Designing a nanobody against a winged helix-turn-helix regulator

The target was a winged helix-turn-helix transcriptional regulator from Desulfobulbaceae, possibly one domain of a longer protein.

Target sequence: MNDHDVENVAALLKTMAHPIRLKILCLLQDREMTVGEIRDEVKTTNANVSQHLSILRNKDIISFRKDANFIFNKIADPRIIDLMATMKTTFCPED

The binder was a 113-residue nanobody, with three variable loops (CDR1, CDR2 and CDR3) on a supporting framework.

Starting design: QVQLVESGGGLVQPGRSLRLSCAASGYTFSKHSTAWYRQAPGKQRELVASIYSDGSTEYADSVKGRFTISRDNGKNTVYLQMNSLKPEDTAVYYCNVGARGYWGQGTQVTVSS

Predicted structure:
Amino acid sequence: MNDHDVENVAALLKTMAHPIRLKILCLLQDREMTVGEIRDEVKTTNANVSQHLSILRNKDIISFRKDANFIFNKIADPRIIDLMATMKTTFCPED
Amino acid sequence: QVQLVESGGGLVQPGRSLRLSCAASGYTFSKHSTAWYRQAPGKQRELVASIYSDGSTEYADSVKGRFTISRDNGKNTVYLQMNSLKPEDTAVYYCNVGARGYWGQGTQVTVSS
């Protein structure tokens, strides 16, 4: 891995390394979700969820699509879906 | 164990009403969002209405003004009141609870002359 790749991966990991952002990504690996749905599952305020979604969107980790009145957040990069699945399998044993 | 059971579907004429129910068990009902989705033959499942833990609601444009989502926390049940039904509303209706992708089995609604 060259120095450019190391810098890019480090920046990605730094963006993901927040408990709320990691929980958001865990939720989105399975399906698209509205802001209200994410807020209810993360148990935080609308403002805090919107701030974390903005951070993830600015790094192209998530995107959204609009469907009528609904705005659905989704993981934009399928490699992130794979990474989340691997982390879950490795560190989060099934009960 | 989380369980969701939809009921209330049926065959109705255009302009009539139906009330769907989603009975939920195995979780703290009032602390999660619940939504109704529908899937018509050959189409992707689409969100119809959501009710959030704070009581706020959102609706698809195609049903706004005709459908009303509500909940009864005492009965662990979410309802979808569907008024002024159209043939375009024909679909299997599913209830869904947020975080873990919990789904019911679906209830068929058919609107036809």

The site on the target comprised a largely charged helix (Gly36, Glu37, Arg39, Asp40, Glu41), the strand residues Phe70 and Phe72, and the loop residues Arg31 to Thr34, Lys43, Ala68 and Asn69. Numbering runs sequentially along each chain and follows no antibody scheme.

All structures and binding effects described here were predicted by computer, not measured in a laboratory. Each round made one or two swaps in the working design, the best binder up to that point. At first this was the starting design, which could not be placed on the target with confidence.

1. With Tyr52Asp + Glu58Asp, both in CDR2, binding was expected to decrease relative to the starting design. One swap traded an aromatic ring for a small acid, and the other shortened an acid. Neither binder had a reliable pose, so no contact explained the loss.

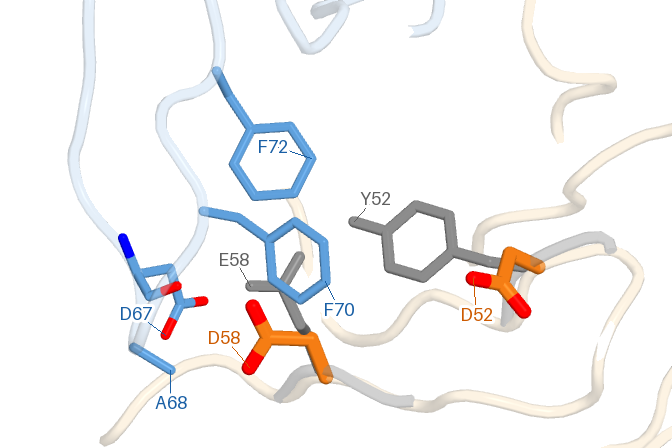
Tyr52Asp + Glu58Asp with target Asp67, Ala68, Phe70 and Phe72, the old binder laid onto the new pose (old side chains gray, new ones orange, target residues blue). In every panel, a dashed line is a polar contact in that particular model; some don't hold up in repeat predictions, and the text doesn't count them.

2. Asp54Arg, in CDR2, was evaluated and predicted to hurt binding. It reversed a charge, which might seem suitable for a site rich in acids, but the site also held basic residues. The pose remained uncertain, leaving the cause open.

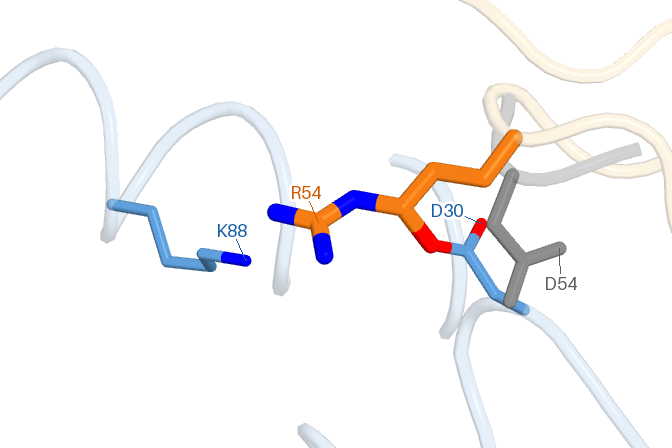
Asp54Arg with target Asp30 and Lys88, the old binder laid onto the new pose.

3. Following Glu58Asp alone, the target was predicted to be bound less well. This CDR2 swap kept the charge and removed one methylene group, with no dependable contacts to interpret. It did show that the loss in round 1 could not simply be blamed on position 52.

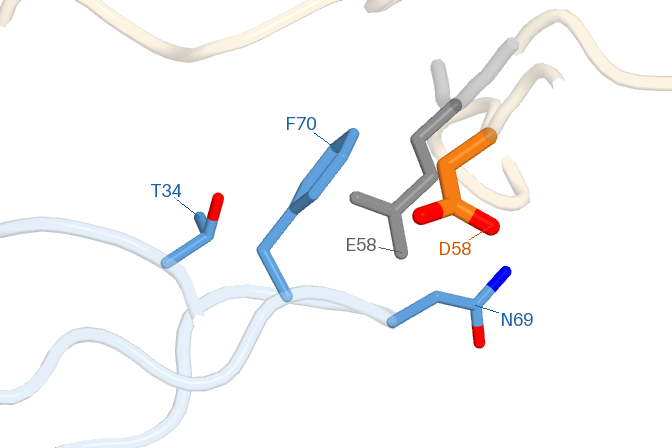
Glu58Asp with target Thr34, Asn69 and Phe70.

4. With Tyr52Arg, binding was expected to fall. A flexible, positive side chain replaced the CDR2 ring, and the binder still found no settled position. Neither this swap nor Asp54Arg had gained anything by adding positive charge.

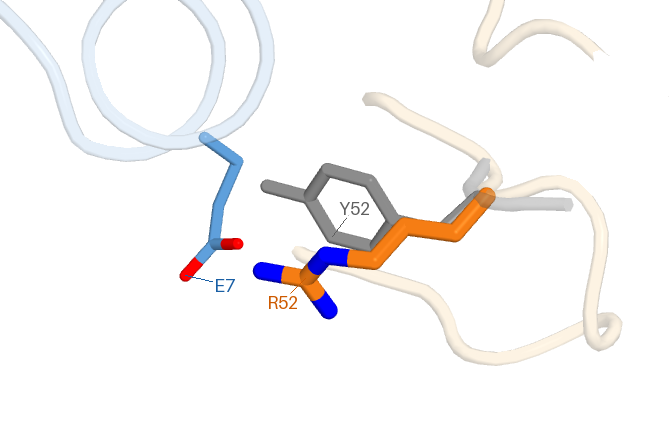
Tyr52Arg with target Glu7, the old binder laid onto the new pose.

5. Ser50Tyr, at the base of CDR2, was predicted to hurt binding. Tyrosine offers far more packing surface than serine but also needs more room. Crowding was a possible cause, though no trustworthy pose supported it.

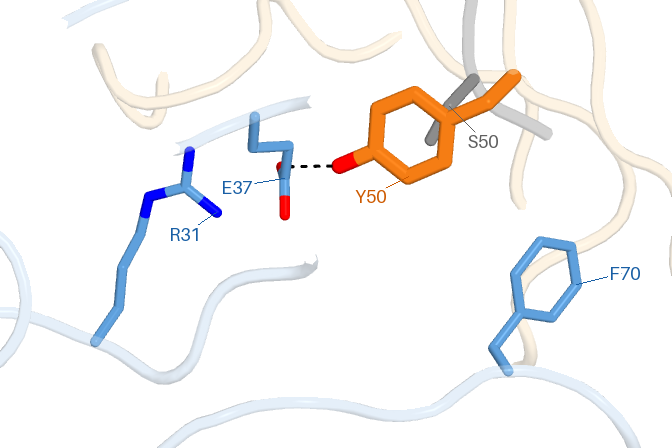
Ser50Tyr with target Arg31, Glu37 and Phe70.

6. Following Ser33Asp, in CDR1, the target was expected to be bound more weakly. An added negative charge could be unwelcome near the target's acidic helix, but with the placement still unresolved this was only an inference.

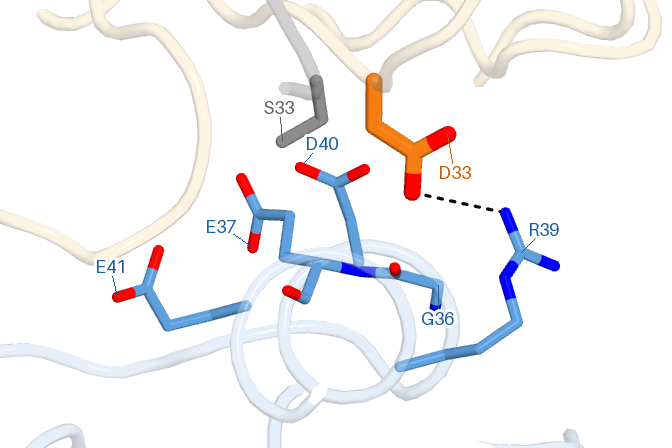
Ser33Asp with target Gly36, Glu37, Arg39, Asp40 and Glu41.

7. With Glu58Tyr, predicted binding decreased. Neither a shorter acid nor an aromatic ring had improved on glutamate at this CDR2 position, and the uncertain poses gave no reason why.

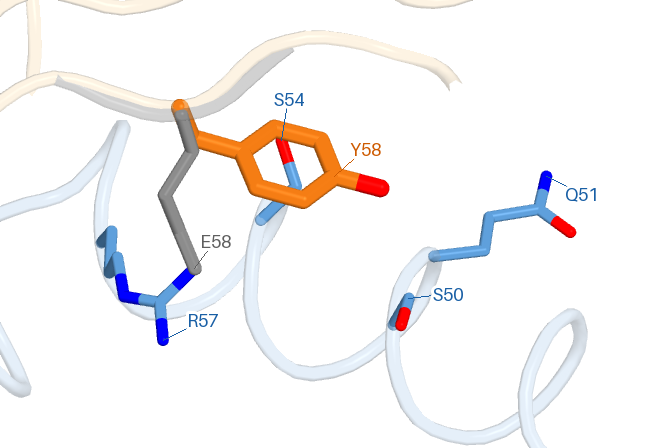
Glu58Tyr with target Ser50, Gln51, Ser54 and Arg57, the old binder laid onto the new pose.

8. Thr34Ser + Ser50Ala was predicted to help binding, and the pair was carried forward. The binder's position 34, in CDR1, lost a methyl group, and position 50, in CDR2, lost a hydroxyl. The complex now had a credible pose, yet neither new residue touched the target consistently. The smaller side chains may have let the loops settle differently, but neither swap could be credited alone.

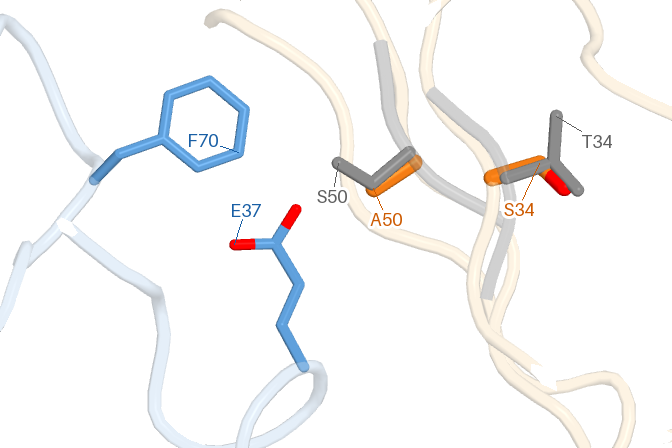
Thr34Ser + Ser50Ala with target Glu37 and Phe70.

9. Following Ser53Met, in CDR2, the target was predicted to be bound better, and this became the working design. Serine had made two hydrogen bonds to target Asp40, one involving the backbone. Methionine kept the backbone bond and replaced the other with packing against Asp40, while the salt bridge from binder Asp54 to target Arg39 disappeared. A long, flexible side chain apparently covered this surface well enough to outweigh both polar losses.

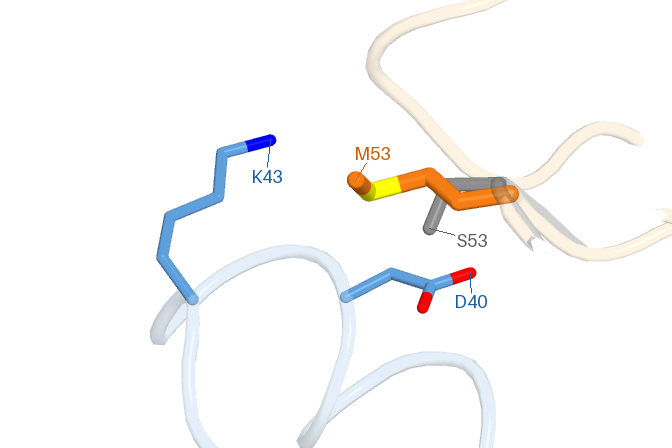
Ser53Met with target Asp40 and Lys43.

10. With Tyr52Ser + Asp54Trp, binding was expected to drop sharply. Binder Tyr52 had hydrogen-bonded to target Thr34 and packed against Gly36, Glu37 and Asp40, whereas binder Asp54 had only grazed target Arg39. The variant had no reliable pose. Losing the well-connected ring was a plausible cause, but the bulky tryptophan could also have contributed.

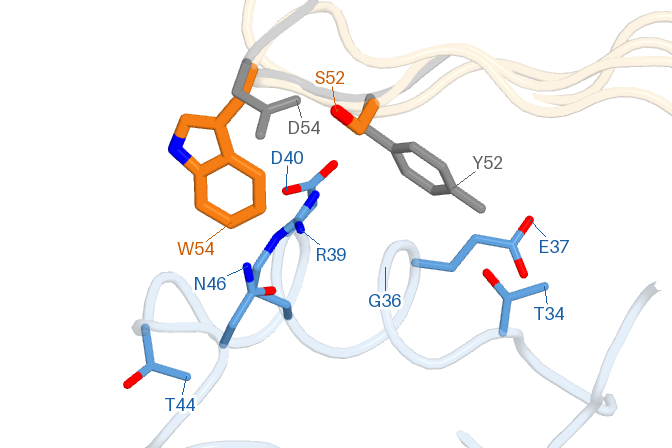
Tyr52Ser + Asp54Trp with target Thr34, Gly36, Glu37, Arg39 and Asp40, the variant laid onto the earlier design's pose.

11. His32Asp, in CDR1, was predicted to hurt binding severely. Histidine had packed against target Glu41 and hydrogen-bonded to it; aspartate instead put a negative charge beside that acid. Binder Ser33 also stopped packing on target Asp40, binder Asn96 lost its hydrogen bond to target Arg31, and binder Ala99 left target Leu27. Repulsion probably unsettled both CDR1 and CDR3.

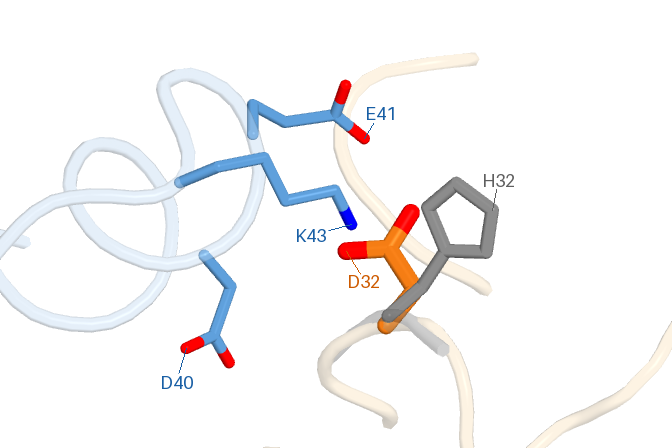
His32Asp with target Asp40, Glu41 and Lys43.

12. Following Ser33Tyr, the target was expected to be bound far more weakly. The small CDR1 serine had rested against target Glu37 and Asp40, and with tyrosine the binder could no longer be placed confidently. The ring was probably too large for such a close approach to the helix.

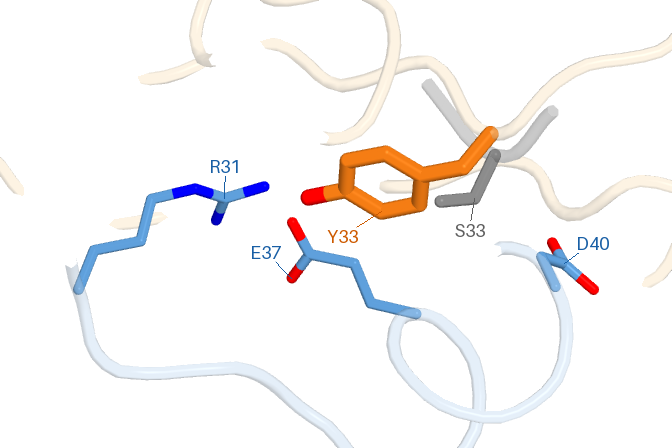
Ser33Tyr with target Arg31, Glu37 and Asp40.

13. With Met53Gly, predicted binding declined. Glycine retained the backbone hydrogen bond to target Asp40 but had no side chain to pack there. Binder Ser33 gained a backbone hydrogen bond to Asp40, while binder Lys31 lost one to target Lys43. Serine, methionine and glycine all made the backbone bond at position 53, so methionine's advantage probably lay in its packing.

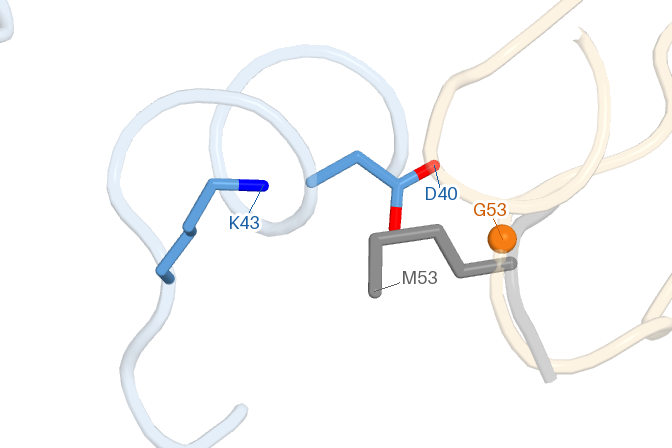
Met53Gly with target Asp40 and Lys43.

14. Ser33Arg + Ala99Ser was predicted to do great harm to binding. Binder Ser33 had packed on target Glu37 and Asp40, and binder Ala99, in CDR3, on target Leu27, Met33 and Glu41. Afterwards no convincing pose remained. Arginine may have been too large despite its complementary charge, or serine too polar for a partly hydrophobic patch; the round could not separate the two.

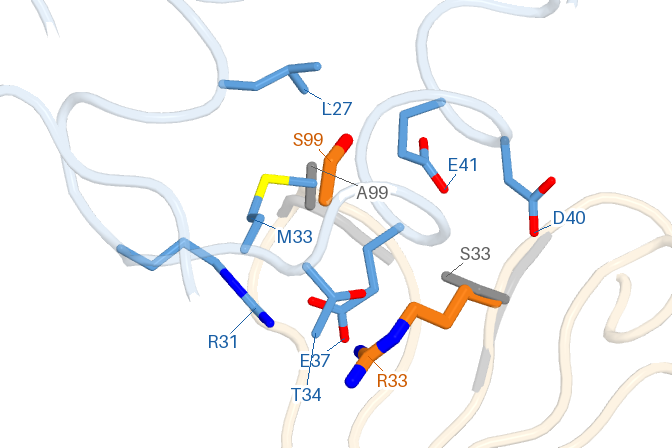
Ser33Arg + Ala99Ser with target Leu27, Met33, Glu37, Asp40 and Glu41, the variant laid onto the earlier design's pose.

15. Following Gly98Pro, in CDR3, the target was predicted to be bound about as well as before. Glycine's backbone hydrogen bond to target Arg31 gave way to proline packing on target Glu37, and binder Ala99 lost touch with target Leu27. Gain and losses seemed to cancel, and the working design kept glycine.

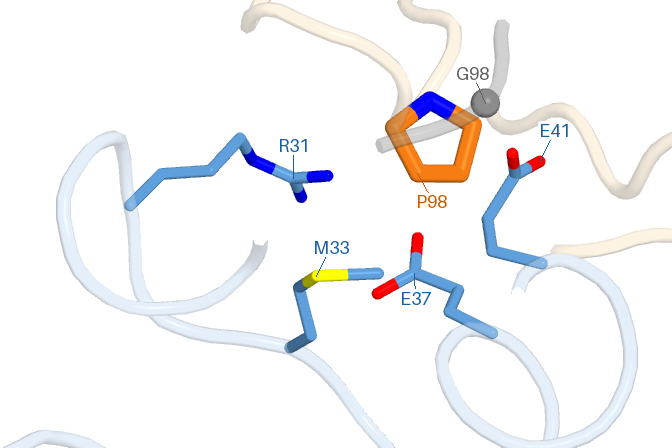
Gly98Pro with target Arg31, Met33, Glu37 and Glu41.

16. With Gly101Lys, in CDR3, binding was expected to increase, and the swap was kept. Lysine, like glycine, only brushed target Arg31, so its own contacts did not explain the gain. Elsewhere, binder Asp54 recovered its salt bridge to target Arg39, binder Ala99 exchanged packing on target Leu27 and Glu41 for Glu37, and binder Asn96 lost its hydrogen bond to target Arg31. The benefit may have come from a shift in how the loops sat.

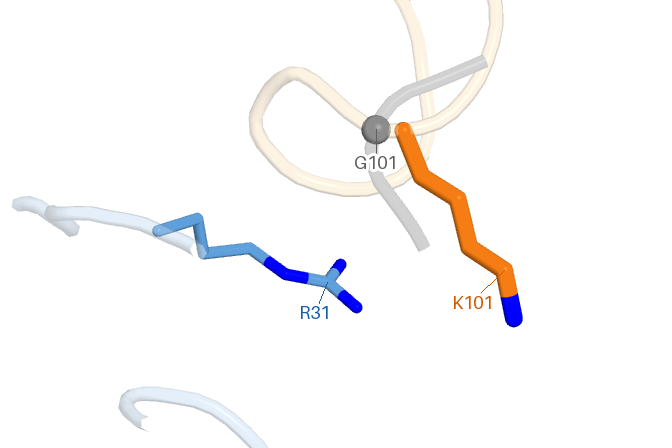
Gly101Lys with target Arg31.

17. Tyr52Thr was predicted to hurt binding badly. Tyrosine had been hydrogen-bonding to target Thr34 and packing on Gly36 and Glu37, and with threonine the pose became unreliable. Threonine has a hydroxyl but lacks the reach and flat face of the ring, which can lie closely over a glycine in a helix. This fitted the poorer predictions for every variant lacking Tyr52.

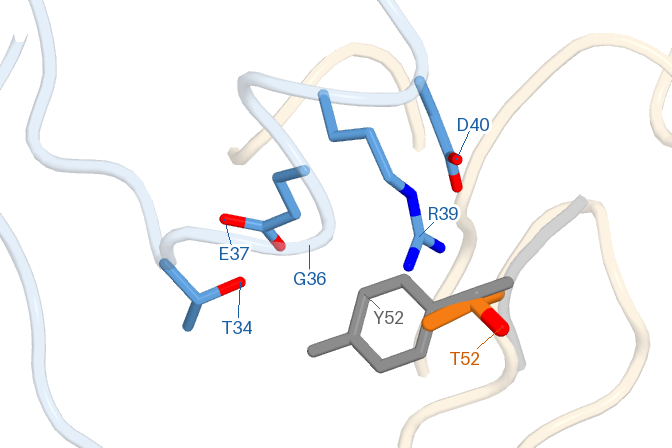
Tyr52Thr with target Thr34, Gly36, Glu37, Arg39 and Asp40.

18. Following Asp54Glu, predicted binding stayed about level, and aspartate was retained. The longer acid preserved the salt bridge to target Arg39 but also came near the like charge of target Asp40. Either acid could apparently serve here, and the extra length brought no net benefit.

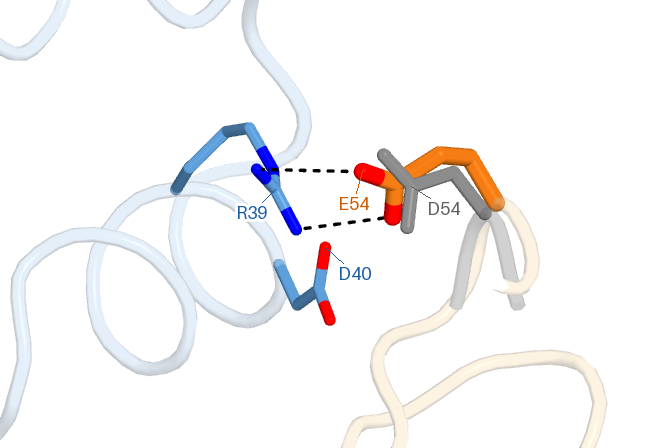
Asp54Glu with target Arg39 and Asp40.

19. With Ser33Phe, binding was expected to decrease. The ring kept serine's packing on target Glu37 and Asp40 and reached Glu41 as well. However, binder Lys31 and His32 lost their hydrogen bonds to target Lys43 and Glu41 respectively, and binder Met53 no longer packed on target Asp40. The bulkier residue seemed to gain contact by displacing its neighbors.

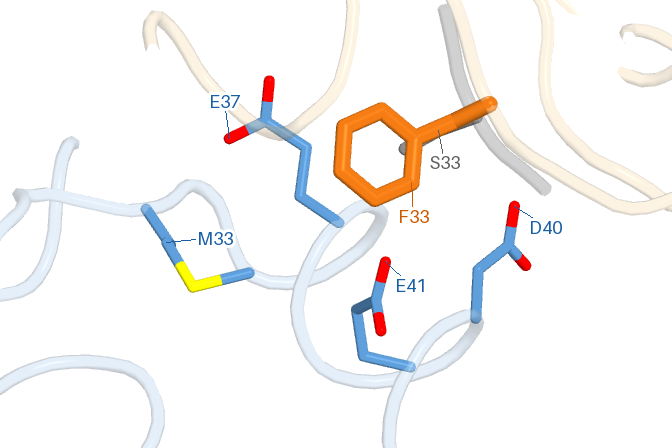
Ser33Phe with target Met33, Glu37, Asp40 and Glu41.

The best design overall came from round 16 and carried Thr34Ser + Ser50Ala + Ser53Met + Gly101Lys. It was predicted to bind far better than the starting design, although its modelled interface was only moderately confident.

Final design: QVQLVESGGGLVQPGRSLRLSCAASGYTFSKHSSAWYRQAPGKQRELVAAIYMDGSTEYADSVKGRFTISRDNGKNTVYLQMNSLKPEDTAVYYCNVGARKYWGQGTQVTVSS

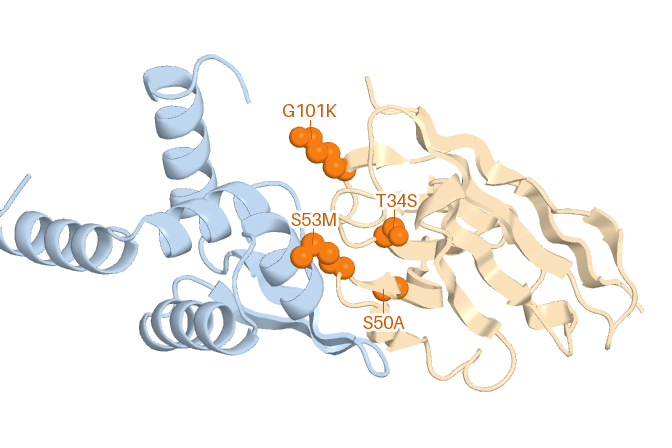
The whole final complex, with the target pale blue, the binder pale orange and the side chains that differ from the start as orange spheres.

The predictions favored a binder that fitted closely around the target's charged helix. They most clearly supported Tyr52, packing on target Gly36 and Glu37 and bonding to target Thr34; His32, bonding to target Glu41; and a small, neutral Ser33 against target Glu37 and Asp40. At binder position 53 they preferred methionine's long side chain on target Asp40, and at 54 they accepted either acid opposite target Arg39. The pair Ser34 and Ala50, and later Lys101, seemed to help indirectly.

The rest of the modelled interface was less well tested. Binder Leu47, Glu58 and Arg100 packed on the target's two strand phenylalanines, and binder Ala99 on target Met33 and Glu37. Backbone hydrogen bonds joined binder Lys31 to target Lys43, binder Tyr59 and Asp61 to target Asn69, and binder Gly98 to target Arg31, although proline was tolerated at 98.

The predictions argued against removing the ring at binder position 52, putting an acid at 32, adding bulk or charge at 33, and dropping the side chain at 53. On the starting design they also disfavored tyrosine at 50, arginine at 54, and aspartate or tyrosine at 58. Despite the acidic helix, they favored well-fitted packing and hydrogen bonds over simply offering it arginines.